Target, the hydrolase TatD: MSSYQGPVTDDHFHLRRDGRCIAAAEDFARAGGTDLVLVHCPDFAAPPTDEAGHHAAYADTIAMAEEVRASVGLGVRVVLGPHPAAFAHQFEAWSVDGEAGRARAVEAYTSSIDAAVAFIDEGKAHAVGEVGRPHWPVSEDIWDLSNELLAWTMRRAGREGFSLQLHVEGEQASTYPELADMADREGCPRDRIVRHYAPPDVSASATHGLIPSVLCGKGALPVLLETMADARQGFMLETDHMDDPARPGAVLGPKTVPKRTRQLSEAGVDDEVLYRAHLDLPERLYGPSVRA

Starting design, an 89-residue minibinder: MAYKDLDELYEEVMRALREEMGDHPNLPRIEALLRRAFAAIRAEAEARGRSRAYAVYRFPQDGGRKIEIYLGDGSFYRFFLDELDDDDD

Predicted starting complex, target first:
Amino acid sequence: MSSYQGPVTDDHFHLRRDGRCIAAAEDFARAGGTDLVLVHCPDFAAPPTDEAGHHAAYADTIAMAEEVRASVGLGVRVVLGPHPAAFAHQFEAWSVDGEAGRARAVEAYTSSIDAAVAFIDEGKAHAVGEVGRPHWPVSEDIWDLSNELLAWTMRRAGREGFSLQLHVEGEQASTYPELADMADREGCPRDRIVRHYAPPDVSASATHGLIPSVLCGKGALPVLLETMADARQGFMLETDHMDDPARPGAVLGPKTVPKRTRQLSEAGVDDEVLYRAHLDLPERLYGPSVRA
Amino acid sequence: MAYKDLDELYEEVMRALREEMGDHPNLPRIEALLRRAFAAIRAEAEARGRSRAYAVYRFPQDGGRKIEIYLGDGSFYRFFLDELDDDDD
């Protein structure tokens, strides 16, 4: 039984300055983690409404990534974009203004993508996300516009060559095939699209060519082990670490991905599979590891 | 799937938890966490002028057993039922 000695990447990790912040990243590193994908978490109470506001919020996330690289010595990639929850709340709030409110919501969304892409062009960010559609019940208008904007974002990703991290509903058999069909219609390669918070069935028949970023709780391992041999497009591992001290719960911590990686190795998973999940796929999607 | 009054949702969630876990030794710990979470949910709901929430149950599903409780703004509280006894310091 071989021991995996390669990189260990958590593909979806949030940090908060009012949470554990650097200490959470230190726990990840101490457990054997080497790379984080730091995903922008918007201010849901007061999301920005124009490109300058988006730029400032994204610059702060980039600054946190720089602090982690310098202080902890981790590789950190940065993902920026208009979270569908922030969009849904803005559109709902402005919907009382009819078509003018809709136009305002679209402009806030598209200016967010413009700001994110500007940082990608500068080499300071590495993918667009979280983008997608609500994972909770919303009105038909919010659902339809969310999907319209997701399709627009996919079209842009296909033209401009950036990767996407998706925030979508969890428990529907139609989710992967619908997203794959959308990607095809918009000209976005399926294998540039990452499903965040993905279920552990990583088989090609389940994923339809999208890349699952598996939420790797302990209960995920049996299904992941059963399906990884048929993971034609591969898979990645994540925690969706939220670093929010105001929300009591039982959550996946910063040590989880390193721990699950060791568990998979001890269960006999080939090093090549783990190198693909932790090194090859992140490099293909986001570019090389970014260190201080 | 429908938002519910917070007291009604609490009773539903606790019933679902107890049914799923049975006599599992971690049940008292998760019950205590859910009680604390619902105190936080009620405080947040009052501060934001909301009175309803929504739960998602994933038993036995992808990613292990979990409960997610949503306030209707996309933010949520999460409970991975199988992770508590696997938490080492």

The site is mostly loops. The binder's third strand runs along target residues R247 to L252, and its acidic third helix meets the target's K218, K259 and R260. Target residues H89, H135, E171 and Y197 offer further contacts. All structures and binding changes here come from computer prediction, not from experiments.

## F to A at position 80

The binder bearing F to A at position 80 is predicted to stick far worse than the starting design. Binder F80, on the third strand, rests against the target's L215, V251 and L252 and shares a backbone hydrogen bond with target A250. The mutant cannot be placed reliably, probably because a methyl group leaves this hydrophobic patch uncovered.

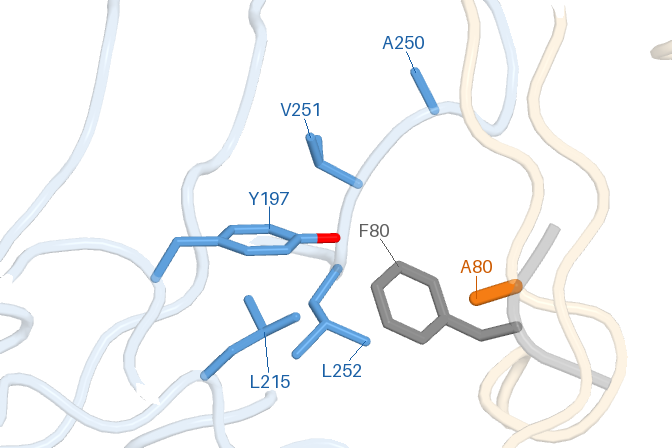
F to A at position 80 beside target L215, V251 and L252, with the old side chain gray, the new one orange and target residues blue. Each close-up shows one of several predicted models, with close polar atoms joined by dashes; some don't hold up in repeat predictions, and the text doesn't count them.

## G to A at position 63

Modelling G to A at position 63 suggests essentially unchanged binding. This binder loop only grazes the target around P200, G219 and A220 with either residue. A few contacts shift elsewhere, and the starting design remains the working design.

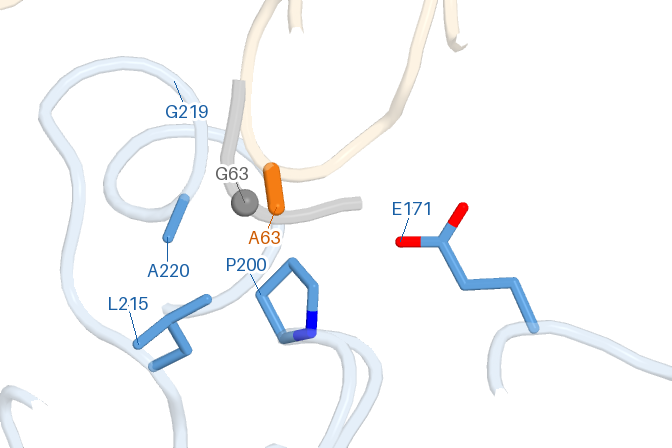
G to A at position 63, with target E171, P200, G219 and A220.

## F to N at position 80

F to N at position 80 severely impairs predicted binding, again leaving no dependable model of the complex. Asparagine is larger than alanine, but its polar amide is a poor partner for the target's L215, V251 and L252. Together, the two mutants suggest a need for nonpolar bulk, and F80 stays.

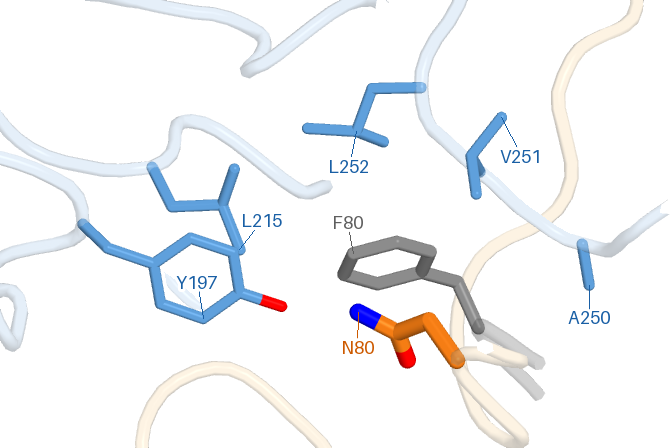
F to N at position 80, with target L215, V251 and L252.

## D to R at position 85

Modelled with the target, the mutant with D to R at position 85 seems no different as a binder. Aspartate, in the third helix, has little contact with target K218, while arginine brings a like charge near it. The flexible side chains may accommodate this, but the substitution is not kept.

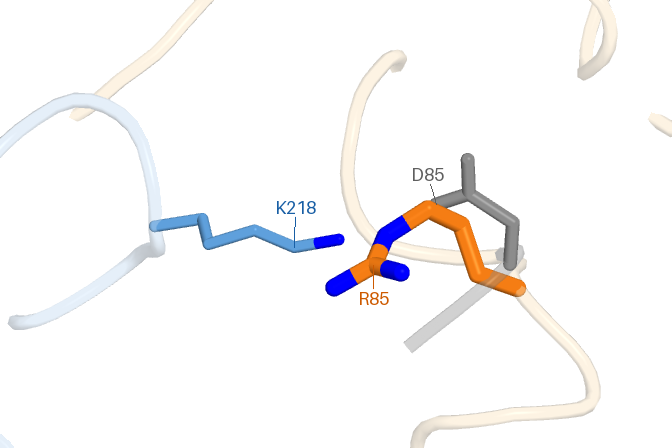
D to R at position 85, with target K218.

## D to R at position 62

For this binder, D to R at position 62 is predicted to be neutral. The loop aspartate lies against target P199 and P200, near the like-charged E171. Arginine instead forms salt bridges with target D201 and E226 and touches V223. Binder S75 and R78 lose hydrogen bonds to the target, possibly offsetting the gain, so D62 stays.

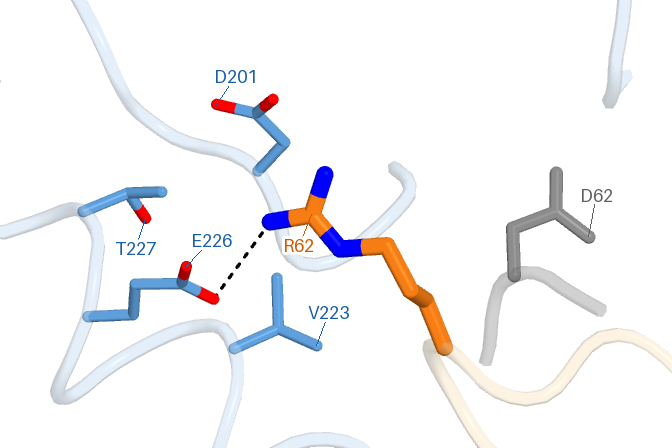
D to R at position 62, with target D201, V223 and E226 and the old binder laid onto the new pose.

## D to E at position 86

D to E at position 86 yields a binder expected to grip about as firmly as the working design. Aspartate, in the third helix, already forms salt bridges with target K259 and R260. Glutamate retains these and adds one with K218, yet either acid appears to serve, and D86 stays.

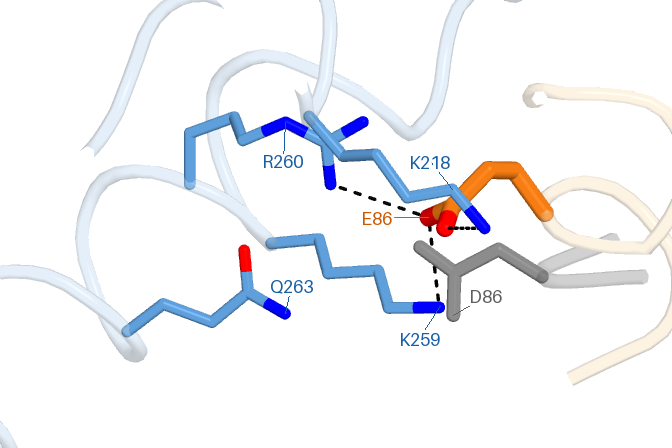
D to E at position 86, with target K218, K259 and R260.

## E to D at position 83

With E to D at position 83, the binder is predicted to stick better than the working design. Both acids nestle against target G217, K218 and L252 and hydrogen-bond to the K218 backbone, though aspartate loses the salt bridge with R260 in this model. Elsewhere, binder R58 pairs with target E171, D86 settles against target K259, and D87 gains a backbone hydrogen bond to target K255. The shorter side chain may let the third helix seat more closely. This mutant becomes the working design.

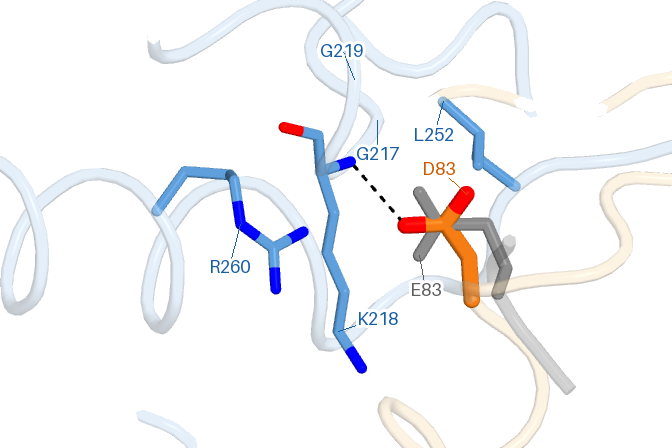
E to D at position 83, with target G217, K218, L252 and R260.

## F to Y at position 76

The prediction for F to Y at position 76 is roughly unchanged binding. Either third-strand residue leans on target H135 and makes a backbone hydrogen bond to R247. The added hydroxyl finds no evident partner, and F76 is retained.

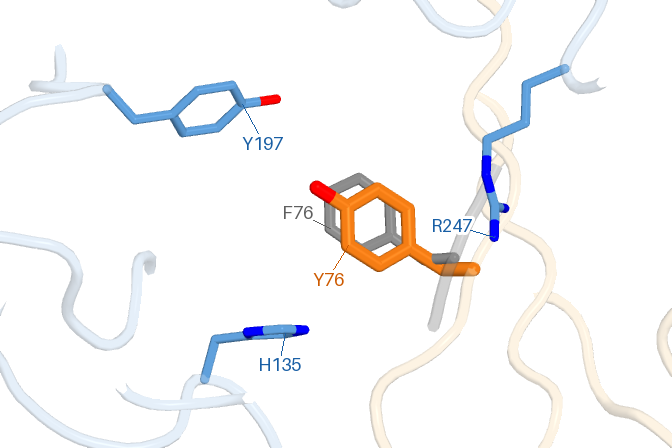
F to Y at position 76, with target H135, Y197 and R247.

## G to I at position 72

G to I at position 72 hardly moves predicted binding. Glycine and isoleucine alike only brush target W136, so the extra bulk in this binder loop probably has little to bury against. The working design keeps glycine.

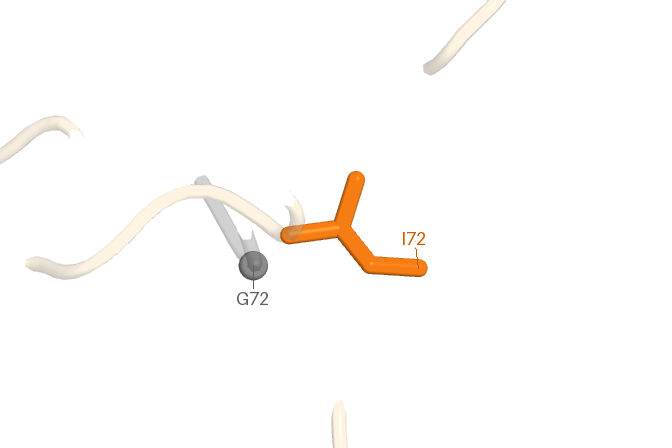
G to I at position 72, with no target residue close enough to draw.

## Y to W at position 77

In the modelled complex, Y to W at position 77 appears to give a stronger binder. Tyrosine, on the third strand, lies against target R247. Tryptophan keeps that contact, extends to A250 and hydrogen-bonds to the A246 backbone, presumably through its indole NH. Binder A40 also meets target A246, while binder R78 loses its backbone hydrogen bond with target A250. The broader ring seems to suit this loop, and W77 joins D83 in the working design.

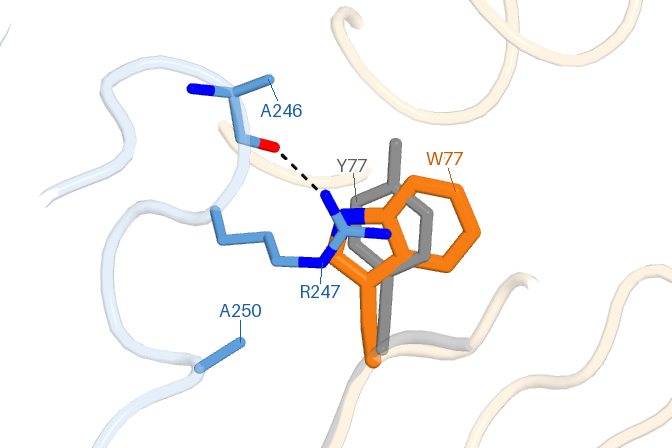
Y to W at position 77, with target A246, R247 and A250.

## G to A at position 63, with W77 and D83

In this background, G to A at position 63 is computed to be neutral once more. Glycine skims target G219, whereas alanine makes contact with K218. That small addition apparently matters little and is not carried forward.

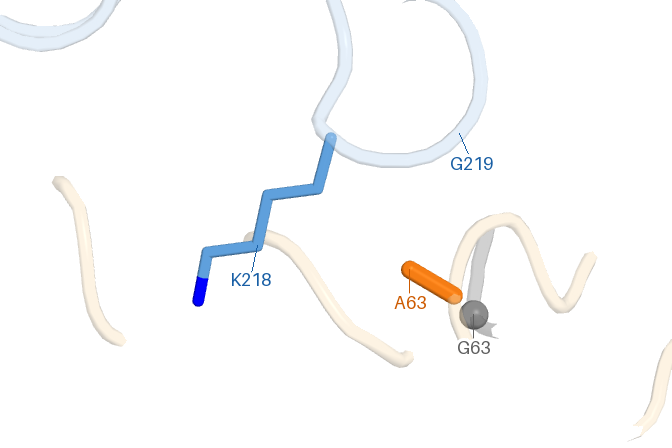
G to A at position 63, with target K218 and G219.

## S to G at position 75

S to G at position 75 yields a binder predicted to grip far less firmly, with no trustworthy placement on the target. Serine has only marginal contact with target R247 in the working design, so its contacts do not explain the drop. Glycine might loosen the loop leading into the binder's third strand. S75 stays.

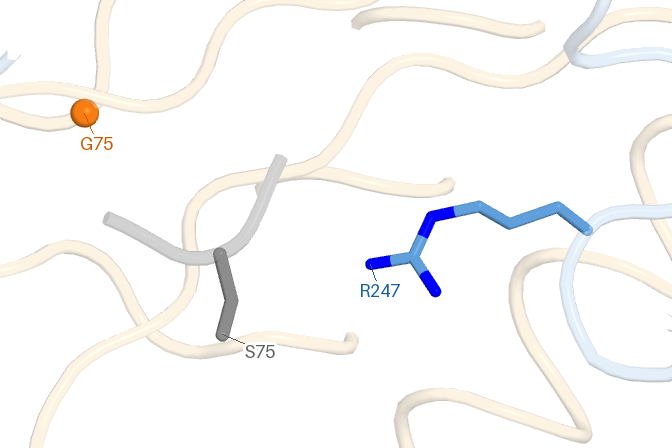
S to G at position 75, with target R247 and the mutant laid onto the earlier design's pose.

## D to N at position 62

The binder carrying D to N at position 62 is expected to stick about as well as the working design. By now aspartate scarcely reaches target P222, and asparagine makes no consistent contact. As with arginine, charge here seems unimportant, and the substitution is dropped.

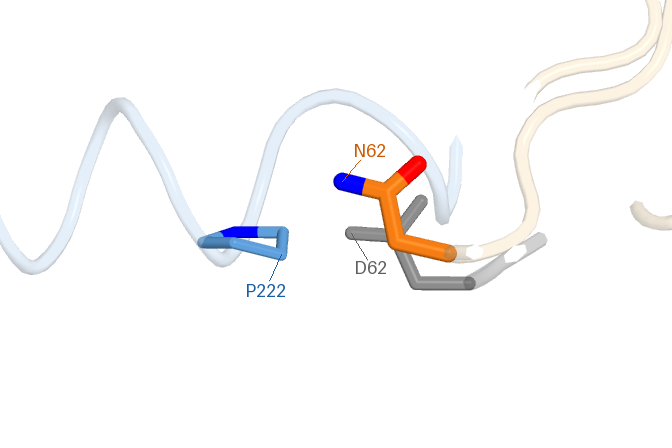
D to N at position 62, with target P222.

## W to E at position 77

Modelling W to E at position 77 suggests much poorer binding. Glutamate forms a salt bridge with target R247 and a hydrogen bond to the G249 backbone, but gives up tryptophan's contacts with A246 and A250. Binder A40 and F76 lose contact with target A246 and H135, respectively, although binder R78 gains polar contacts. Charge pairing apparently cannot replace a broad aromatic surface, so W77 stays.

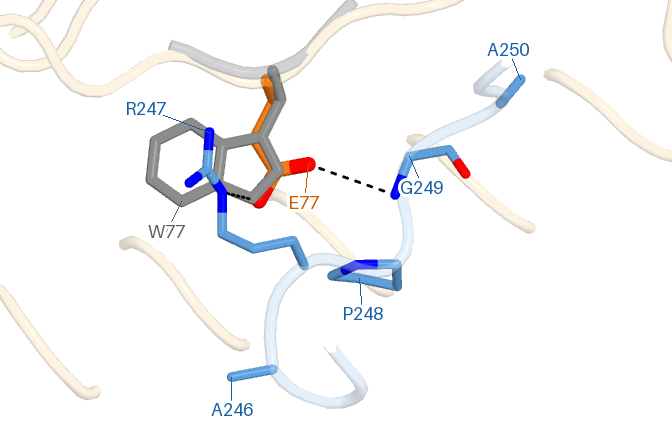
W to E at position 77, with target A246, R247, G249 and A250.

## A to S at position 40

A to S at position 40 improves predicted binding. Alanine, in the second helix, sits against target A246. Serine preserves that fit and adds a hydrogen bond to the A246 backbone, a likely source of the gain. Binder D86 also comes to rest on target T256. The substitution is kept.

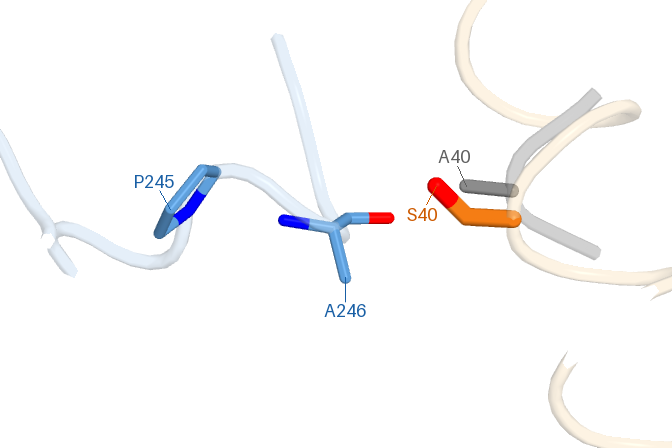
A to S at position 40, with target P245 and A246.

## What this target wants

The best design combines S40, W77 and D83. It is predicted to bind far better than the start, with a confidently modelled interface.

Final design: MAYKDLDELYEEVMRALREEMGDHPNLPRIEALLRRAFASIRAEAEARGRSRAYAVYRFPQDGGRKIEIYLGDGSFWRFFLDDLDDDDD

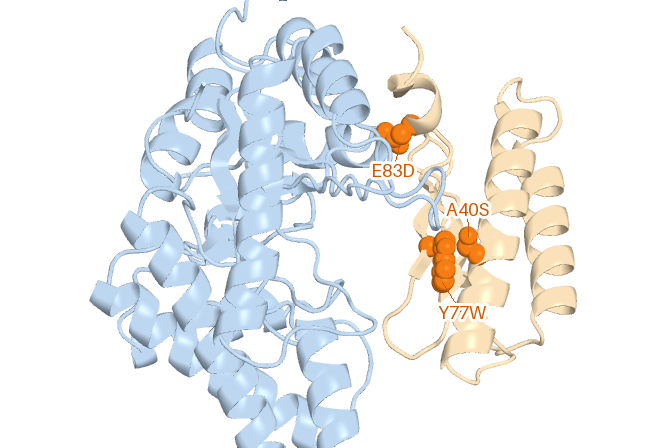
The final complex, with the target pale blue, the binder pale orange and side chains that differ from the start as orange spheres.

The predictions favor an interface built around the binder's third strand. Position 80 needs a large hydrophobic side chain, such as phenylalanine, against target L215, V251 and L252. Position 77 prefers a broad aromatic along target R247, with tryptophan ahead of tyrosine. Tryptophan there and a small hydroxyl-bearing residue at position 40 both hydrogen-bond to the target's A246 backbone. Either phenylalanine or tyrosine serves at position 76.

The binder's acidic third helix complements target K218, K259 and R260 in the models. Aspartate is favored over glutamate at position 83, where it regains the R260 salt bridge in the final complex, while either acid suits position 86.

Binder positions 62, 63, 72 and 85 tolerate the substitutions tried without predicted benefit. The models argue against small or polar residues at position 80, glutamate at 77 and glycine at 75.